The surface covered by this antibody Fv lay on a putative phage-related protein from Erwinia billingiae. It ran from a proline-rich loop and a short helix, across strands bearing charged side chains, to an exposed leucine and the C-terminal tail.

Target sequence: MVFNDLERYRTKKIVEQFVELHRPPVSIRSLVDITYAIAGQTVELIEIRPSLGNKYSFAKIVYVRTKDVWMVYRTDSRANWRPYDVARTLEAALRMIGTDARECFFG

Starting design: VH: DVQLVESGGGLVQPGGSRKLSCAASGFTFSRADMHWVRQAPEKGLEWVAYINHDGDKKYYADTVKGRFTISRDNPKNTLFLQMTSLRSEDTAMYYCARNNLTIAKPEQADQVWGAGTTVTVSS VL: DIQLTQSPASLAVSLGQRVTISCRASESVSDEDGSALQWYQQKPGQPPKLLIYAVSYLASGVPARFSGSGSGTDFSLNIHPVEEDDIAMYFCQQIKNKTITFGGGTKLEIK

Co-folded model of the target and the binder:
Amino acid sequence: MVFNDLERYRTKKIVEQFVELHRPPVSIRSLVDITYAIAGQTVELIEIRPSLGNKYSFAKIVYVRTKDVWMVYRTDSRANWRPYDVARTLEAALRMIGTDARECFFG
Amino acid sequence: DVQLVESGGGLVQPGGSRKLSCAASGFTFSRADMHWVRQAPEKGLEWVAYINHDGDKKYYADTVKGRFTISRDNPKNTLFLQMTSLRSEDTAMYYCARNNLTIAKPEQADQVWGAGTTVTVSS
Amino acid sequence: DIQLTQSPASLAVSLGQRVTISCRASESVSDEDGSALQWYQQKPGQPPKLLIYAVSYLASGVPARFSGSGSGTDFSLNIHPVEEDDIAMYFCQQIKNKTITFGGGTKLEIK
């Protein structure tokens, strides 16, 4: 299953606002920055290291159409995806990640 | 506590081989990029090799390309450096190091280094 | 690889003085998003410690008497006021295009 064009546009706009809020100062971005990817009904948040050419997905948000919820995933100590929480909206899922109350995403 | 402990150093003849290990604890090793850095006696620091968190990107200094291989075993929290065709110029203290720069708290950047292990290449 | 040349190779200063250590790169380490140029301190018998990353940002726990500046090929580490705890070797380091190099080091001593 994938987002339709309107869903993808809305998702992109919401995620881009979150990413821009969390970007480091411009002068640090060659060492570390944040970006995202949208594939199917999944948003991945990605830490990048441009000077080393690397990417590290640190959060995954999956829309579950049948239940109309967004499943939030974190990585564990072995870099496997594990359930973190569920949100009713994409904005709430992103706020949960940004608050990082359990120090799972930006630690 | 965050710790890195190198082992596997010692005396080796020119042309020989040696495998260094670095045991990691106190942090999520499988999320960390790792480096090997060496320091010859009374000399400066020389970067040797880099490996990213899942091991699919590896970079080497020109001085060691073709002779050294960096690798990691994430389930065992261990970093390795396989050295072959050793030369007297490879004599050094070898450190493993973790980079800890994050996007959320860049002002909390640090690096963790081990105490090092010495490789001596001598006839 | 980009070569980093530090100067001076060594110096001795009195407590409370200002120290400036220079790092010159063989080619620009800057891009449109800044420069990945770091400074490390290595005290006798210890592994290196990160002082400054991205030219001017202090690493965790590093006192404000350390500062960094520069761009392109020319970079500086400044220490003011110098304290006895600052006796160490200092190294610059760059990351660009998947290449990592260190400068030759600068030894700081107190008179």

Residues are numbered sequentially along each chain, not by an antibody scheme. Every structure and ranking here was a prediction, and none was measured at the bench.

At the start, heavy-chain CDR-H3 lay against the target's Ile28, Leu31 to Ile34, Glu47 and Phe106. Heavy-chain Asp33 formed a salt bridge with the target's Arg49, while CDR-H2 covered Leu52, Asn54 and Tyr56. The light chain met the helix around Ile28 and the loop at Ser51 and Leu52.

The first design changed light-chain Ile100 to Glu and ranked lower than the start. Isoleucine had only grazed the target's Leu52, yet the variant could not be placed with confidence. A carboxylate may have been poorly tolerated beside that hydrophobic side chain.

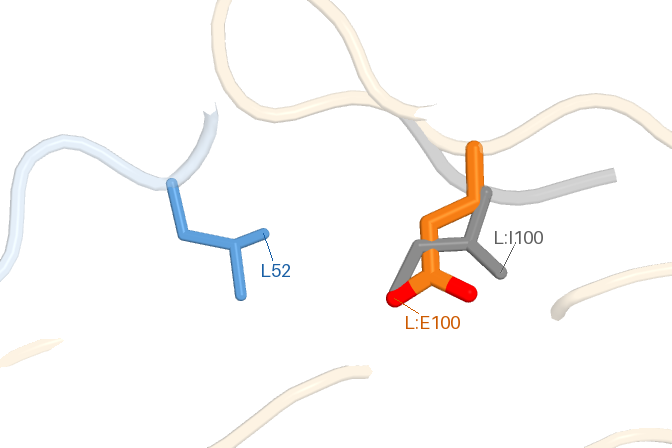
Light-chain Ile100 to Glu near the target's Leu52, with the old side chain gray, the new one orange and target residues blue. Each close-up shows one of several predicted models, with close polar atoms joined by dashes; the text goes by what most predictions agree on, which may be fewer bonds.

Heavy-chain Asn52 to Arg, together with heavy-chain Leu101 to Glu, was strongly disfavored by the calculation. Asn52 had rested against the target's Tyr56, and Leu101 had covered Leu31 and Val32 while hydrogen bonding through its backbone to Arg49. No reliable binding geometry emerged. Charge on a nonpolar patch was a plausible cost, although the bulky arginine could also have been responsible.

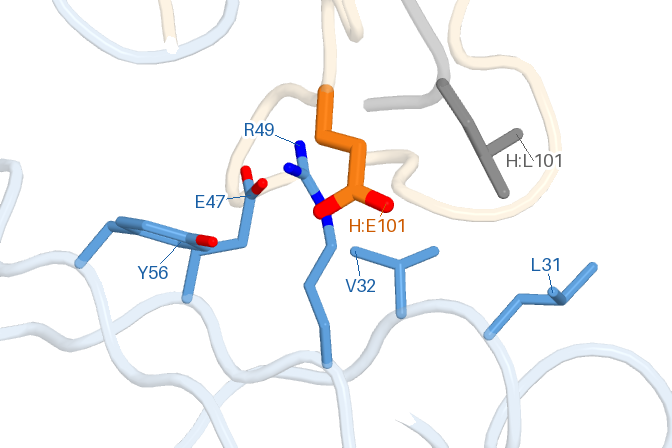
Heavy-chain Leu101 to Glu, overlaid on the earlier pose, with the target's Leu31, Val32, Glu47, Arg49 and Tyr56.

Light-chain Gly34 to Asp left the ranking essentially unchanged. Aspartate came closer to the target's Ser27 and Ser30 and hydrogen bonded to the Ser30 backbone. Such a bond may merely have replaced one with water, and the start remained the running best.

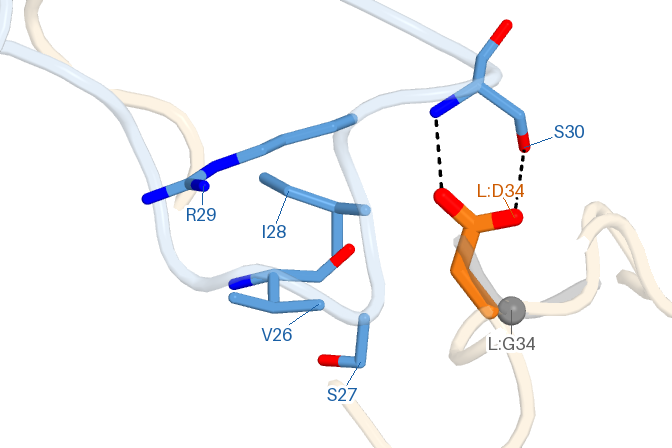
Light-chain Gly34 to Asp beside the target's helix from Val26 to Ser30.

With heavy-chain Pro106 to Tyr, the design ranked higher and became the running best. Proline had reached only the target's Ile28, whereas tyrosine also spread over Pro24 and Pro25. Aromatic rings stack well against prolines, which probably explained the gain.

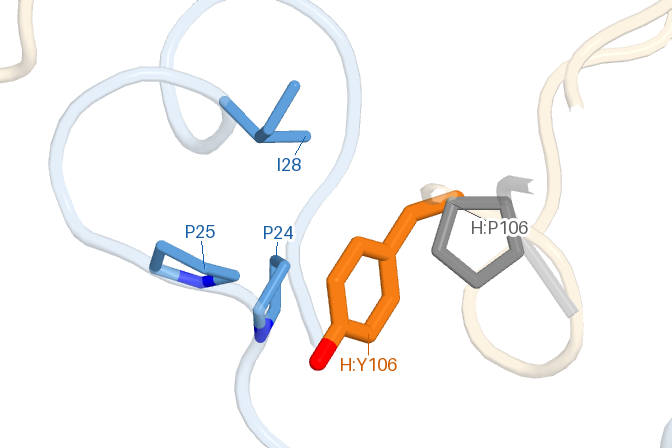
Heavy-chain Pro106 to Tyr with the target's Pro24, Pro25 and Ile28.

Returning heavy-chain Tyr106 to Pro while changing light-chain Lys98 to Glu lowered the ranking. Contact with the target's Pro24 and Pro25 disappeared, while glutamate preserved the lysine's backbone bond to Ser51 and its contact with Leu52. Losing the ring was the likelier cause, given the previous result, and Tyr106 stayed.

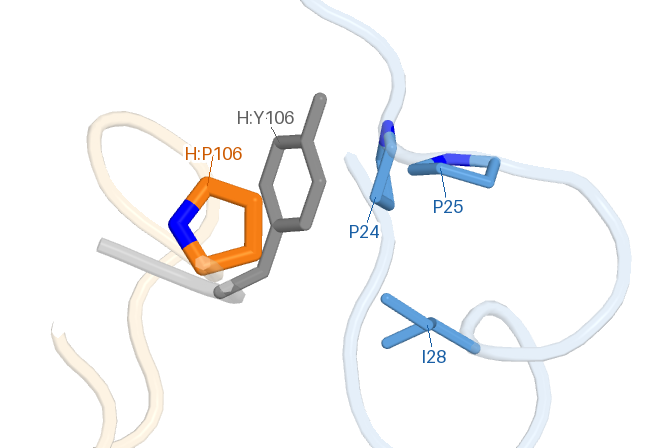
Heavy-chain Tyr106 to Pro with the target's Pro24, Pro25 and Ile28.

The calculation favored the next pair, heavy-chain Thr102 to Arg and Ile103 to Val. Threonine had hardly reached the target, but arginine formed a salt bridge with Glu47 and hydrogen bonds to the backbone of Phe105 and Gly107, despite the like charge of nearby Arg49. Valine gave up Val32, kept the isoleucine's other contacts and added a backbone bond to Glu47. Their separate contributions were unresolved, and both entered the running best.

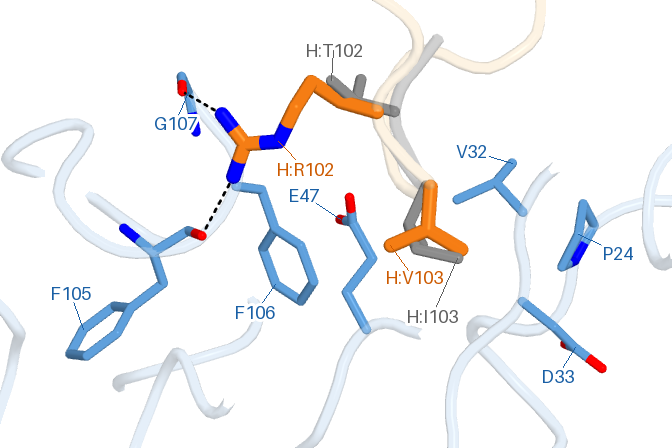
Heavy-chain Thr102 to Arg and Ile103 to Val with the target's Pro24, Val32, Asp33, Glu47 and Phe105 to Gly107.

A design combining heavy-chain His53 to Phe with light-chain Tyr57 to Asn ranked lower. Phenylalanine still lay against the target's Tyr56, though neighboring heavy-chain Asn52 lost hold of the target's Asn54. The short asparagine lost the tyrosine's hydrogen bond to Ser27 and most of its contact with Ile28. Either loss could have mattered.

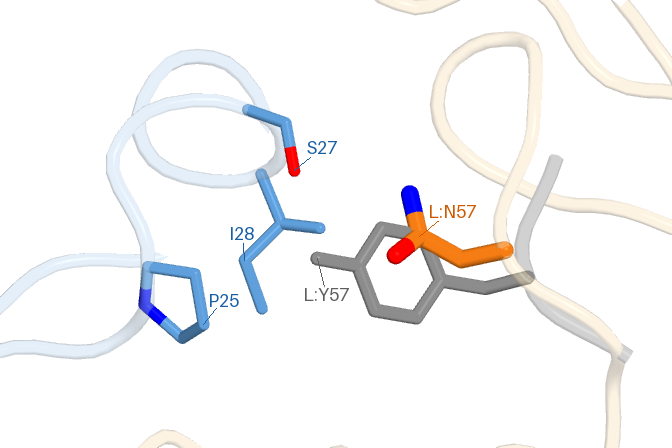
Light-chain Tyr57 to Asn with the target's Pro25, Ser27 and Ile28.

Heavy-chain Tyr50 to Arg ranked level with the running best and was not kept. Arginine maintained contact with the target's Leu52 and bonded to its backbone, but heavy-chain Tyr59 lost its own bond there. Hydrogen bonds to the target's Asn54 also went, so the exchange apparently brought no net benefit.

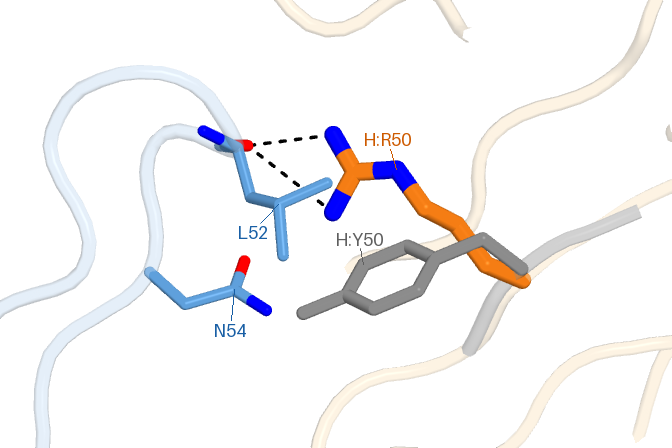
Heavy-chain Tyr50 to Arg with the target's Leu52 and Asn54.

Light-chain Asp33 to Ser and Ala36 to Thr made no appreciable difference together. They retained their respective contacts with the target's Arg29 and Leu31, and both now touched Ser30. As before, extra contact around this serine did not lift the ranking.

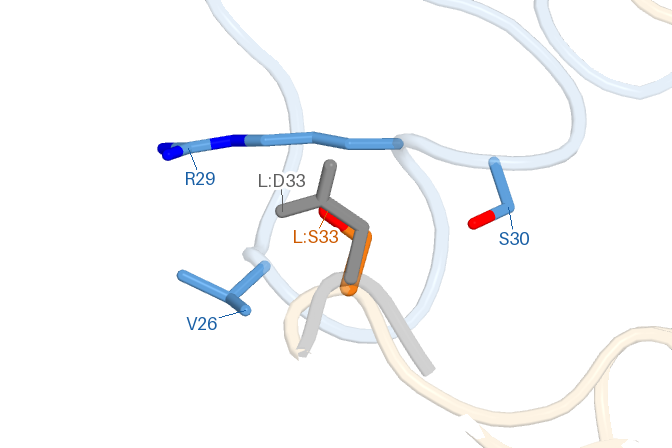
Light-chain Asp33 to Ser with the target's Val26, Arg29 and Ser30.

Heavy-chain Arg102 to Asn, paired with light-chain Tyr57 to Asn, ranked far lower. The salt bridge to the target's Glu47 vanished, as did the backbone bond from heavy-chain Val103, and Asn102 held the tail only through the Phe106 backbone. Light-chain Asn57 bonded to Ser27 but left Ile28. The drop exceeded that of the earlier design containing Asn57, suggesting a role for the arginine without isolating it.

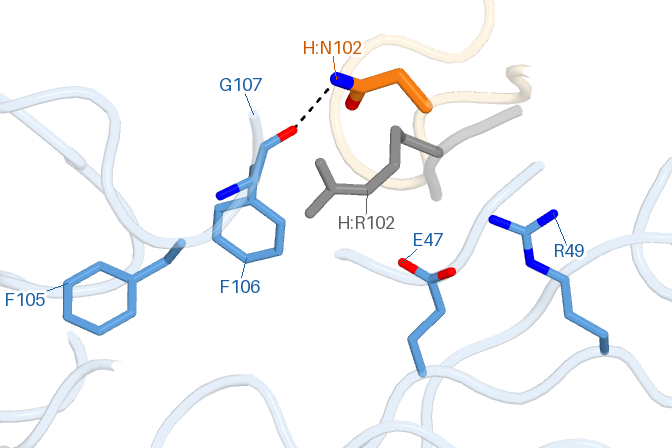
Heavy-chain Arg102 to Asn with the target's Glu47, Arg49 and Phe105 to Gly107.

Changing heavy-chain Val103 to Ile and light-chain Lys98 to Gly was disfavored. Isoleucine regained the target's Val32 but lost the backbone bond to Glu47, and heavy-chain Arg102 let go of Gly107. Glycine kept the backbone bond to Ser51 but had no side chain to lay against Leu52. A poorer CDR-H3 fit or a less covered leucine could each have accounted for this.

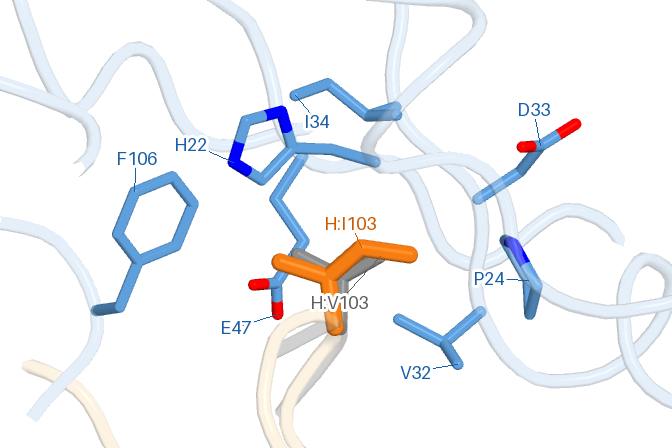
Heavy-chain Val103 to Ile with the target's Pro24, Val32 to Ile34, Glu47 and Phe106.

The ranking held steady for heavy-chain Arg31 to Tyr with light-chain Glu32 to Tyr. The heavy-chain tyrosine traded bonds to the target's Thr75 for a bond to the Asp76 backbone and contact with Ser77. The light-chain tyrosine newly reached Arg29, Ser30, Asp33 and Pro50 of the target, while heavy-chain Arg102 lost its bond to Gly107. Gains and losses may have canceled, and neither substitution was retained.

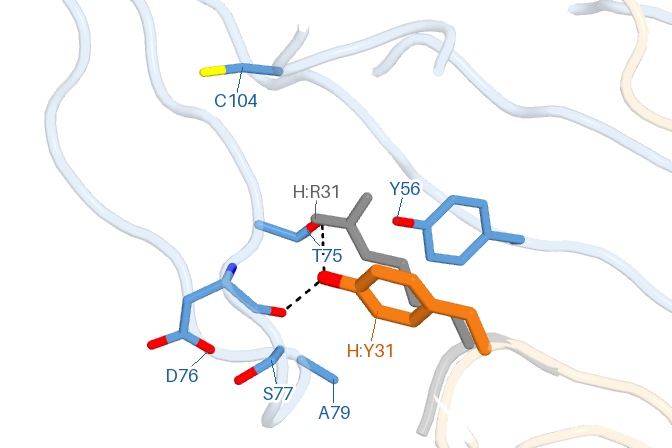
Heavy-chain Arg31 to Tyr with the target's Tyr56 and Thr75 to Ser77.

Heavy-chain Ala104 to Leu with light-chain Tyr57 to Leu fell below the running best. Leu104 added the target's His22 to its contact with Phe106. Leu57 still touched Ile28 but could not hydrogen bond to Ser27. Every design replacing Tyr57 had ranked lower, though always with another substitution present.

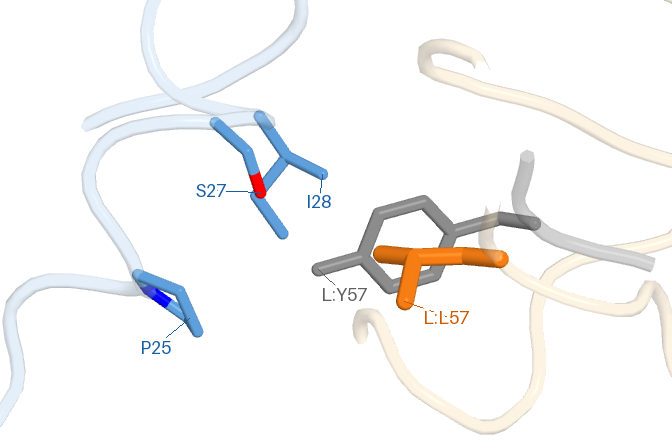
Light-chain Tyr57 to Leu with the target's Pro25, Ser27 and Ile28.

Heavy-chain Asp33 to Glu and Lys57 to Leu together ranked higher, giving a new running best. The longer glutamate preserved the salt bridge to the target's Arg49 and lay against both Arg49 and Asn54. Leucine stayed on Asn54 but left Gly53. Heavy-chain His53 gained a hydrogen bond to Asn54 as positions 33 and 50 lost theirs. A snugger fit around Arg49 may have helped, as may removing the lysine's charge.

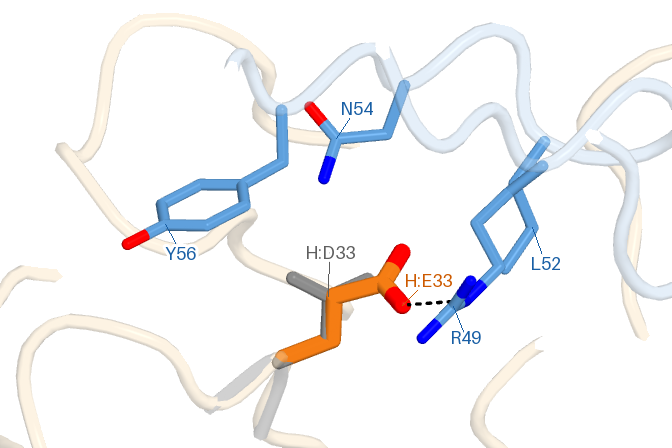
Heavy-chain Asp33 to Glu with the target's Arg49, Leu52, Asn54 and Tyr56.

On this background, heavy-chain Tyr50 to Arg with light-chain Ser35 to Asn was disfavored by the calculation. Arginine bonded to the target's Asn54 and the Leu52 backbone, and asparagine settled against Ser27. However, heavy-chain Glu33 lost its salt bridge to Arg49 and instead bonded to Asn54.

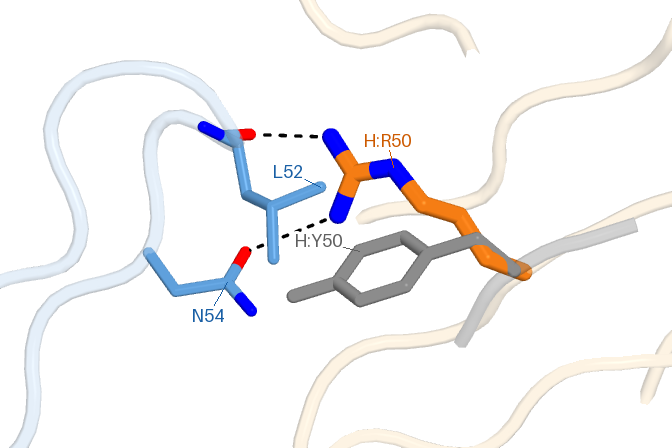
Heavy-chain Tyr50 to Arg with the target's Leu52 and Asn54.

Heavy-chain Tyr50 to Arg alone also ranked lower. It still contacted the target's Leu52, and heavy-chain Glu33 again parted from Arg49, so the light-chain substitution was not needed for that loss. The new arginine may have competed for the glutamate. That would explain why it had been neutral alongside heavy-chain Asp33, whose salt bridge had survived.

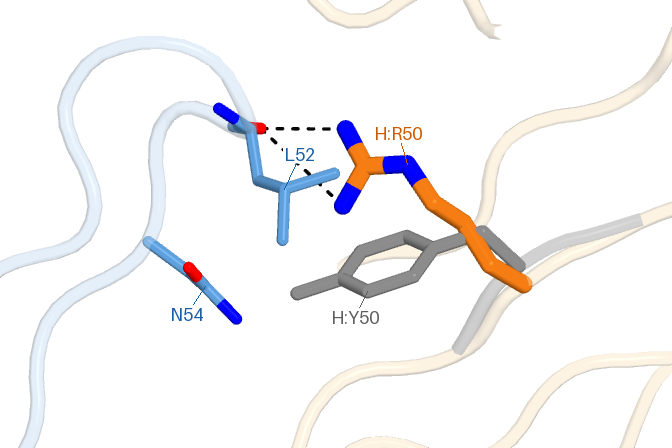
Heavy-chain Tyr50 to Arg, as a single substitution, with the target's Leu52 and Asn54.

The best design overall carried heavy-chain Glu33, Leu57, Arg102, Val103 and Tyr106, with the light chain unchanged. It ranked far higher than the start, and its interface was predicted with confidence.

Final design: VH: DVQLVESGGGLVQPGGSRKLSCAASGFTFSRAEMHWVRQAPEKGLEWVAYINHDGDLKYYADTVKGRFTISRDNPKNTLFLQMTSLRSEDTAMYYCARNNLRVAKYEQADQVWGAGTTVTVSS VL: DIQLTQSPASLAVSLGQRVTISCRASESVSDEDGSALQWYQQKPGQPPKLLIYAVSYLASGVPARFSGSGSGTDFSLNIHPVEEDDIAMYFCQQIKNKTITFGGGTKLEIK

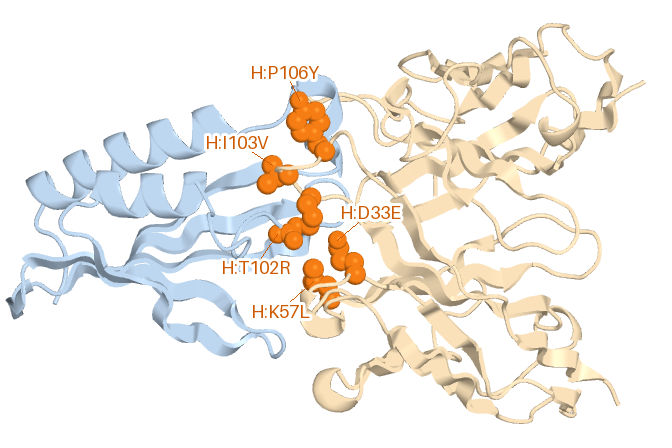
The final complex, with the target pale blue, the binder pale orange and side chains differing from the start as orange spheres.

The predictions favored a binder that covered this target's nonpolar patches and complemented its charges. The clearest preference was for an aromatic ring at heavy-chain 106, over the target's Pro24, Pro25 and Ile28. Arginine at heavy-chain 102, reaching Glu47 and the tail, was favored together with a compact valine at 103. Glutamate at heavy-chain 33, facing Arg49, was favored together with leucine at 57, and did better with tyrosine than arginine at 50.

Less directly, the calculations supported keeping hydrophobic heavy-chain Leu101 over the target's Leu31 and Val32, and light-chain Tyr57, which offered both a ring for Ile28 and a hydroxyl for Ser27. They argued against a carboxylate at light-chain 100 beside Leu52, and against substitutions that disturbed either salt bridge. Additional CDR-L1 contacts around the target's Ser30 brought no predicted advantage.